Interviewer: The target is a predicted acetyltransferase from Pseudobutyrivibrio. Its site combines helices, strands bearing two arginines, and loops rich in acidic residues.

The target sequence is: MIYLKEANIEDAKAEYEMFAQMPEDENGFTNPEFGASFDEYVNTILPKKINNSKGLDLPDGFVPQTDFFLWDDDKVVGLFRLRHYLNDFLRENAGHIGYGIRKDSRGNGYATKGLELLLAVGKDIIEEDEFYLSVHKDNKASIKVQMSNGAKIVREDEINYYTRIAKN

The starting nanobody, numbered sequentially along its chain, is: QVQLVETGGGLVQAGGSLRLSCAASGNFKSTYPMGWFRQAPGKQRELVAAITAVGNANYADSVKGRFTISRDNTKGSVYLQMNSLKPEDTAVYYCAAWDIHWFNEDDMYWGRGTQVTVSS

The predicted pose of the binder on its target:
């Protein structure tokens, strides 16, 4: 069974196992705290993720966001991040959504399924009339994931496509 | 690992100008957006300006018209030209870089910061 679940304390071990396997930076996943211990995850990183979803502990220029882990039965296979609304910077650049799939789980359709599930829950969360996304033109896999979920390209530059997915 | 090193901070009189520079090294990708944040004593860090790899810039309202962000992708560098400085611009200025999908404080690379002090 494939499902999304918000970051939470009870699942910290399974979440950490996925987080710890992510490299410092790989194809759209920056991990500046690469090498964090489980204690650091449980006591610092995860509480901040939970607070951010409540609009707490956010510096100016950042918006509330929720981290959803993608589960296949009892294994965490990916991470999907949903911003609750957009400021001017996010509207023109990153948009609502970022995601990544655990390296050893790629090529199994998890990104496409996870985005589908995120859009279903996110339509009741985001303030905007549609989902804003972006993707690097070199990232063919992510382009396909977005297009498979009904994305339309509304703008591009030399490096990125900027896309929209309808709420309904 | 990505390393970001800021230079160009200092003491300047109100109405003056400073130019901050930030050089990226390590696993830095030229496709990363980059930006400047600042933190005044007793306040939270705040976004000042950000620029995409293709040069699209955004500014905080408090600095529009006075500050200009630019970048040199061949050097992996980002710059902040600060004109018409005010005492309220006094802060530690931090360079940051991130992936377009992961704009959150904990997922960004940060420099160590450079002090800017604007005297009246």
């Amino acid at each position: 069974m494939i499902y999304l679940k918000e970051a939470n304390i009870e699942d910290a071990k399974a979440e950490y196992e996925m987080f710890a396997q992510m490299p410092e930076d790989e194809n759209g996943f920056t991990n500046p705290e690469f090498g964090a211990s489980f204690d650091e995850y449980v006591n610092t990183i995860l509480p901040k993720k939970i607070n951010n979803s409540k609009g707490l502990d956010l510096p100016d220029g950042f918006v509330p966001q929720t981290d959803f882990f993608l589960w296949d039965d009892d294994k965490v296979v990916g991470l999907f991040r949903l911003r609750h609304y957009l400021n001017d910077f996010l509207r023109e650049n990153a948009g609502h959504i970022g995601y990544g799939i655990r390296k050893d789980s790629r090529g199994n359709g998890y990104a496409t399924k996870g985005l589908e599930l995120l859009l279903a829950v996110g339509k009741d969360i985001i303030e905007e009339d549609e989902f804003y996304l972006s993707v690097h033109k070199d990232n063919k896999a992510s382009i396909k994931v977005q297009m498979s979920n009904g994305a339309k390209i509304v703008r591009e530059d030399e490096i990125n496509y900027y896309t929209r997915i309808a709420k309904n | 690992q990505v390393q970001l090193v800021e230079t160009g901070g200092g003491l300047v009189q109100a109405g003056g100008s400073l130019r901050l520079s930030c050089a990226a090294s390590g696993n830095f990708k030229s496709t990363y957006p980059m930006g400047w944040f600042r933190q005044a004593p007793g306040k939270q860090r705040e976004l000042v300006a950000a620029i995409t790899a293709v040069g699209n810039a955004n500014y905080a309202d408090s600095v529009k018209g006075r500050f200009t962000i630019s970048r040199d992708n061949t050097k992996g560098s980002v710059y902040l030209q600060m004109n018409s400085l005010k005492p309220e611009d006094t802060a530690v200025y931090y360079c940051a870089a991130w992936d377009i999908h992961w704009f959150n404080e904990d997922d960004m690379y940060w420099g160590r910061g450079t002090q800017v002090t604007v005297s009246s």

How do they meet?

Designer: All structures and outcomes here are computed predictions, untested by experiment. The binder's CDR3 loop reaches the target's strands, CDR1 and CDR2 lie alongside, and the framework meets the target loop around Asp60 and Phe62. Each step is compared with the baseline, the best design so far.

Interviewer: What does N58K+D106Q do?

Designer: It gives a predicted loss. In the baseline, binder Asn58 in CDR2 rests on target Phe89, and Asp106 in CDR3 lies by target Lys48 and Glu33. The variant has no reliable modelled position, and this step alone cannot separate the changes.

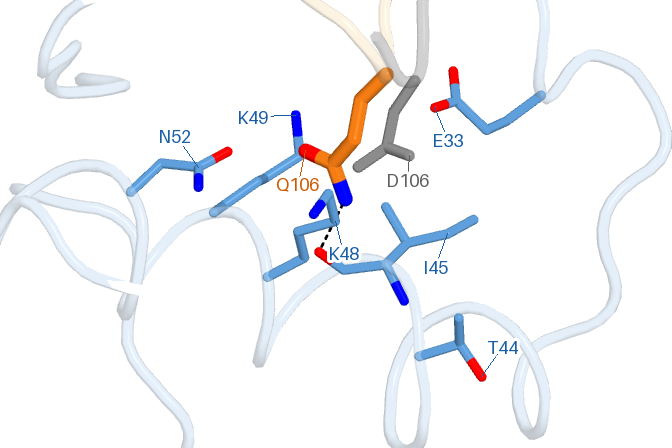
D106Q near target Glu33, Ile45 and Lys48, with the old side chain gray, the new one orange and target residues blue. In every panel, a dashed line is a polar contact in that particular model; the text counts only contacts that most of the models share.

Interviewer: And W102Y, in CDR3?

Designer: That variant is predicted to bind more weakly. The tryptophan touches target Phe29, Leu79, Arg81, Gly98 and Tyr99 and hydrogen-bonds to the Gly28 backbone. A smaller ring probably fills this space less well, though the variant's placement is uncertain.

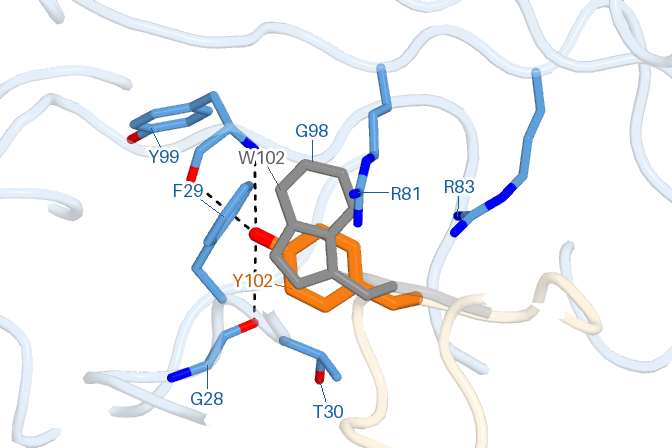
W102Y among target Gly28, Phe29, Arg81 and Tyr99.

Interviewer: What about I100L+H101S+W102Y?

Designer: It is computed to be unfavorable. Besides the tryptophan, it replaces binder Ile100, which touches target Asn93 and Tyr162, and binder His101, which hydrogen-bonds to target Arg83 and Ser134. No dependable arrangement emerges, and the added changes do not rescue the tyrosine.

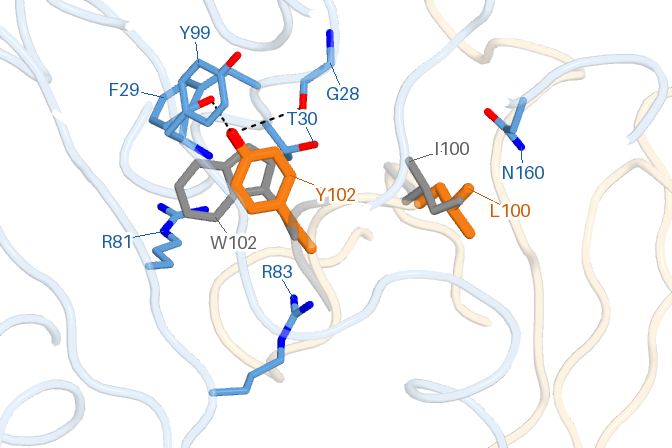
W102Y and I100L with target Phe29, Arg81, Tyr99 and Asn160.

Interviewer: How does D106Q fare alone?

Designer: It brings a large predicted gain and becomes the baseline. Glutamine keeps the contact with target Lys48, adds Ile45, and removes a negative charge near target Glu33. Relief of that repulsion is the likely reason. The comparison also points to N58K as the liability in the first step.

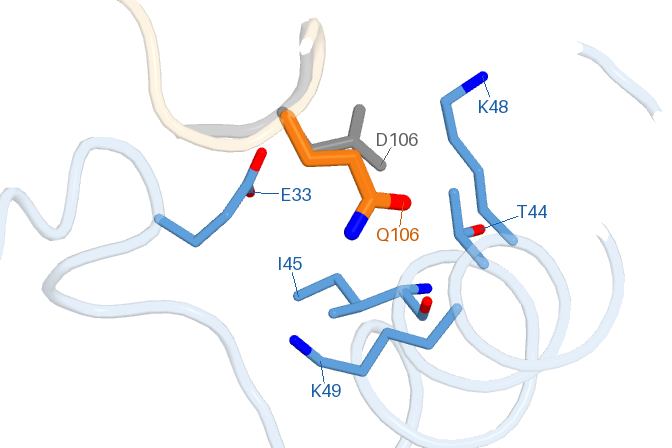
D106Q beside target Glu33, Ile45 and Lys48.

Interviewer: What happens with N104E, also in CDR3?

Designer: The predicted loss is large. Glutamate forms salt bridges with target Arg81 and Arg83, but the asparagine's hydrogen bond to target Gln65 goes, as does the bond from binder Phe103's backbone to target Arg83. The charge pairs may not repay those bonds and the cost of stripping water from a carboxylate.

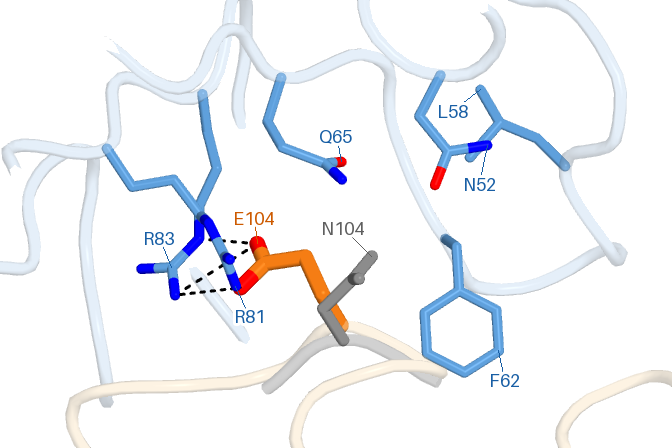
N104E with target Gln65, Arg81 and Arg83.

Interviewer: And T52Y+V54R+Y109M?

Designer: That is predicted to be strongly deleterious. In CDR2, Thr52 grazes target Asn93 and Val54 sits against target Asp157 and Ile159, while CDR3's Tyr109 meets target Thr30. Bulkier CDR2 residues might crowd the surface, but no trustworthy structure shows this.

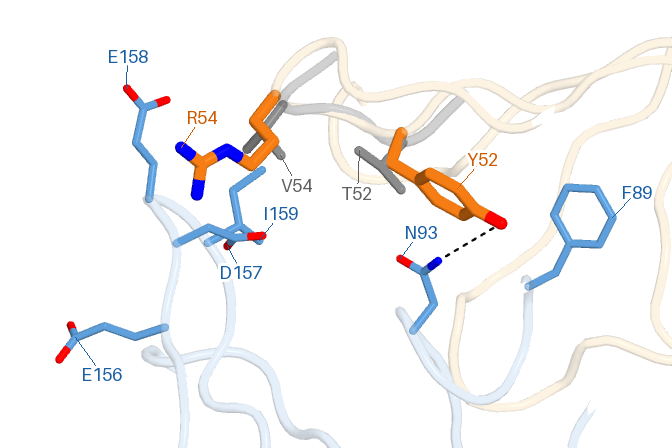
V54R and T52Y near target Asn93, Asp157 and Ile159.

Interviewer: What does W98I do?

Designer: The binder is predicted to bind far more weakly. Its Trp98, in CDR3, lies against Phe89 on a target helix. The variant cannot be placed reliably, but isoleucine plausibly lacks the broad surface needed to cover that ring or support the loop.

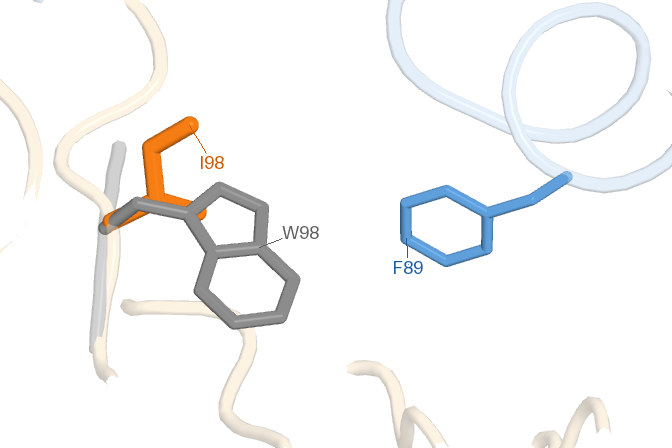
W98I, laid onto the earlier design's pose, beside target Phe89.

Interviewer: How about D99F+Y109F?

Designer: The pair is computed to be highly unfavorable. Binder Asp99 and Tyr109 touch target Gly28 and Thr30, respectively. Both changes remove polar groups beside that loop, but with the new geometry unresolved, neither can be singled out.

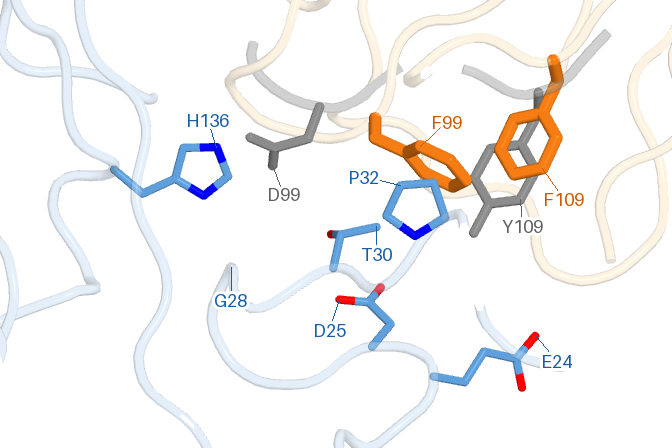
D99F and Y109F near target Asp25, Gly28 and Thr30.

Interviewer: And T31N, in CDR1?

Designer: It is predicted to be neutral, so threonine stays. Either small polar side chain rests against target Ile159.

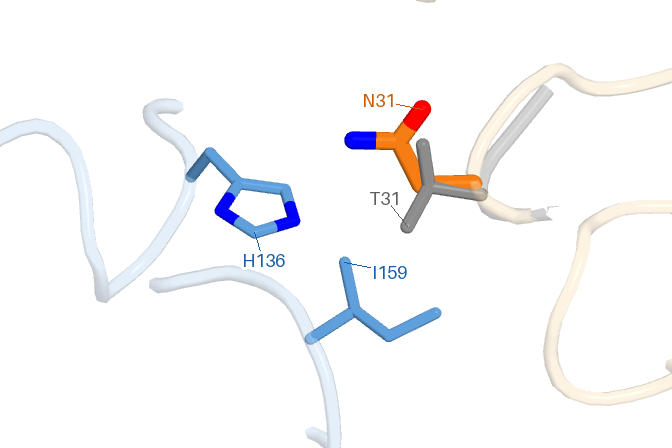
T31N beside target His136 and Ile159.

Interviewer: What comes of T52A+D99G?

Designer: A predicted loss. Alanine grazes target Asn93 as threonine does, but glycine only brushes target Gly28 and Thr30. Binder His101 also loses its hydrogen bonds to target Ser134. Glycine may loosen CDR3, outweighing new CDR1 contacts with target Glu24 and Asp25.

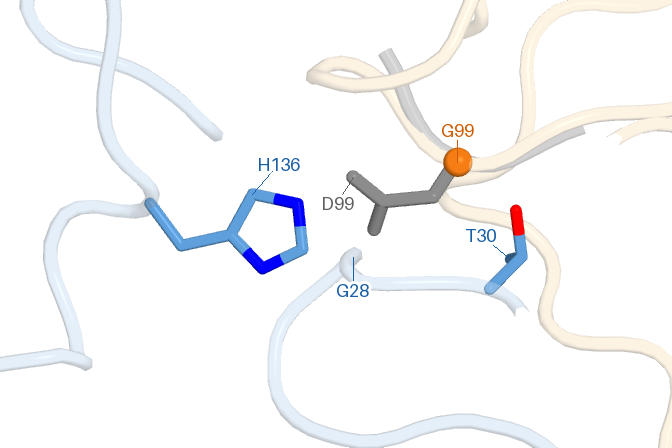
D99G with target Gly28, Thr30 and His136.

Interviewer: What about S30V+H101Y+Q106D?

Designer: That combination is predicted to be deleterious. Binder position 30 makes no lasting contact either way. Tyrosine trades the histidine's bonds with target Ser134 for one to the His136 backbone, while aspartate restores the negative charge and leaves target Ile45. Undoing D106Q probably contributes, so the tyrosine's own effect is unclear.

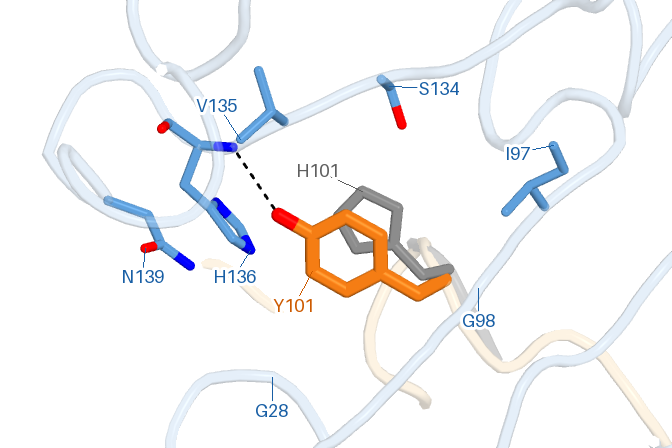
H101Y among target Gly28, Ser134, Val135 and His136.

Interviewer: And K29F+I100V?

Designer: It produces a large predicted loss, with no settled binding geometry. Phenylalanine cannot keep the salt bridge from CDR1's Lys29 to target Asp25, and valine shortens a side chain that reaches target Asn93 and Ala94. Either could matter.

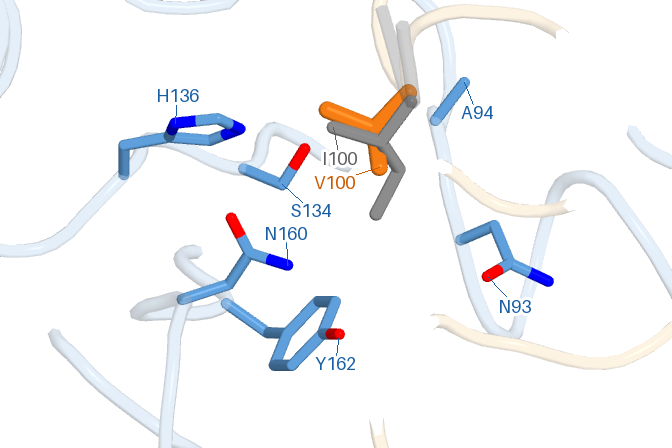
I100V near target Asn93, Ala94 and Tyr162.

Interviewer: How does H101Q+D107N fare?

Designer: It is predicted to bind more tightly, and both changes join the baseline. Binder Gln101 keeps hydrogen bonds with target Arg83 and the Ser134 backbone and touches target Gly98. Binder Asn107 exchanges a salt bridge with target Arg81 for a hydrogen bond and adds one to the target's Thr30 backbone. Binder Asp99 gains bonds too, although Lys29 loses its salt bridge and Asn104 its bond to target Gln65. Neutral amides, which both donate and accept, may suit this polar network, but the credit belongs to the pair.

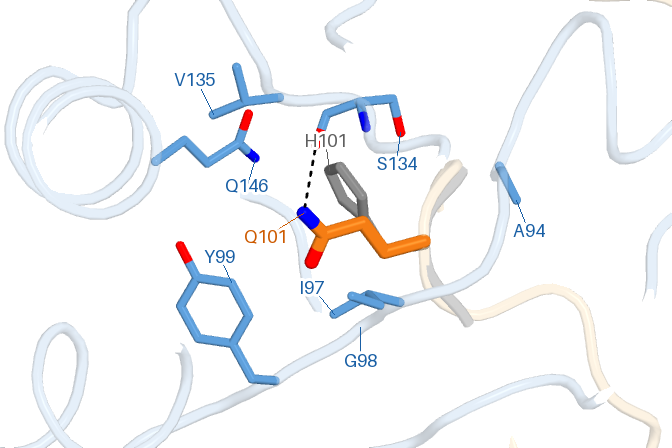
H101Q beside target Gly98, Tyr99 and Ser134.

Interviewer: What does T31P+A50S do?

Designer: It is computed to be very unfavorable. Binder Thr31 touches target Ile159, and Ala50 in CDR2 touches target Phe89. Proline could distort CDR1, or a hydroxyl could sit poorly against the ring; the modelled complex is too uncertain to tell.

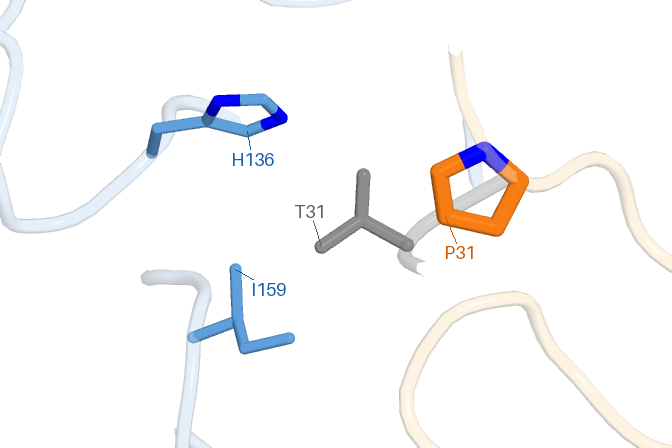
T31P next to target His136 and Ile159.

Interviewer: And A50L+I100M+Y109S?

Designer: This step is predicted to be beneficial, and all three carry forward. Leucine stays on target Phe89, while methionine leaves target Ser134 and Tyr162 for Phe89 and Ala94, keeping Asn93. Serine gives up the tyrosine's contacts with target Asp25, Thr30 and Pro32, and binder Lys29 regains its salt bridge. Fuller nonpolar cover of target Phe89 is a plausible cause, though no change is isolated.

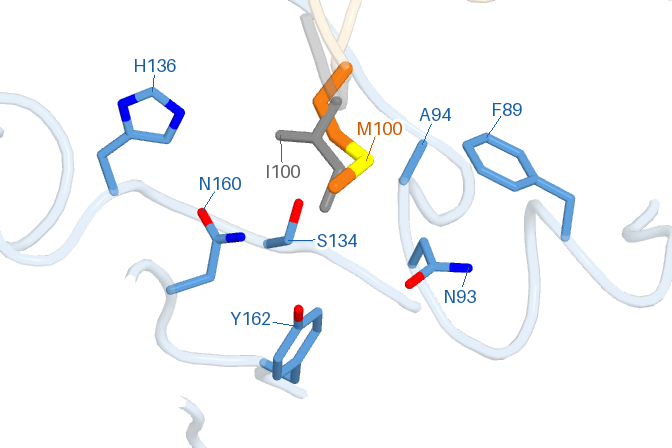
I100M with target Phe89, Asn93, Ala94 and Tyr162.

Interviewer: What about T31Q+L50I+T52L?

Designer: Weaker binding is predicted. Each position keeps its target partners: His136 and Ile159, Phe89, and Asn93, respectively. Those contacts do not explain the result, although hydrogen bonds vanish elsewhere, from binder Asn27 to target Glu24 and from binder Asn56 to target Glu92.

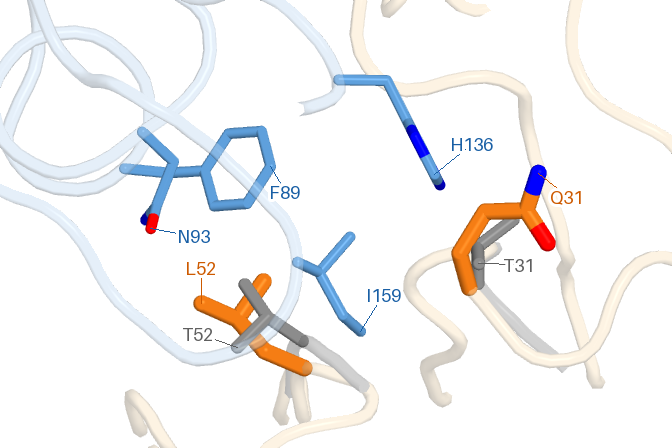
T31Q and T52L near target Phe89, Asn93, His136 and Ile159.

Interviewer: And Q106M?

Designer: Predicted binding is about unchanged, so glutamine stays. Methionine touches target Lys48 but not Ile45. This suggests that shedding the negative charge matters more here than having an amide or reaching Ile45.

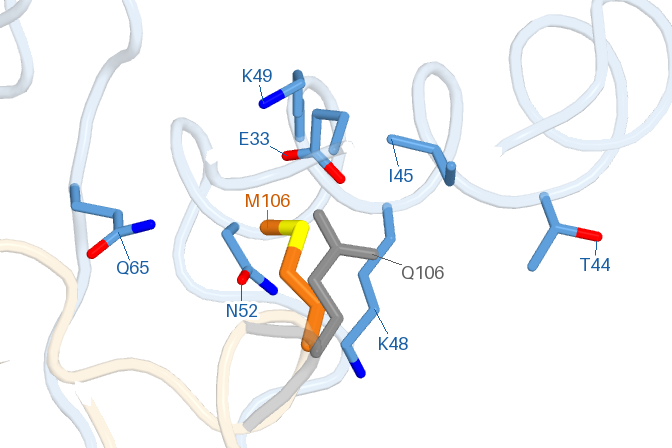
Q106M beside target Glu33, Ile45 and Lys48.

Interviewer: Which design is best overall?

Designer: The one carrying A50L+I100M+H101Q+D106Q+D107N+Y109S, a large predicted gain over the start with a confidently modelled interface.

Its sequence is: QVQLVETGGGLVQAGGSLRLSCAASGNFKSTYPMGWFRQAPGKQRELVALITAVGNANYADSVKGRFTISRDNTKGSVYLQMNSLKPEDTAVYYCAAWDMQWFNEQNMSWGRGTQVTVSS

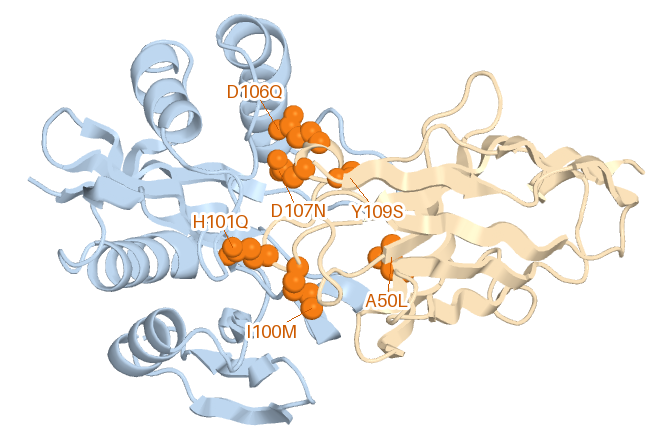
The whole final complex, with the target pale blue, the binder pale orange and side chains that differ from the start as orange spheres.

Interviewer: What does this target want from a binder?

Designer: The predictions favor an aromatic CDR3 core: Trp102 against the target's strands, Trp98 on target Phe89, and Phe103 among target Phe62, Phe89 and Leu90. Nonpolar binder Leu50 and Met100, favored together with Ser109, also surround Phe89.

Around that core, they favor neutral amides at binder positions 101, 104 and 107, and an uncharged glutamine or methionine at 106. The binder also keeps Lys29 paired with target Asp25, Glu105 with target Lys48, and Asp99 bonded to target Thr30.

They argue against acidic residues at binder positions 104 and 106, lysine at 58, and the smaller replacements tried for either tryptophan. Replacing binder Lys29 or Asp99, or putting proline at 31, also looks risky, though that evidence comes only from combined changes.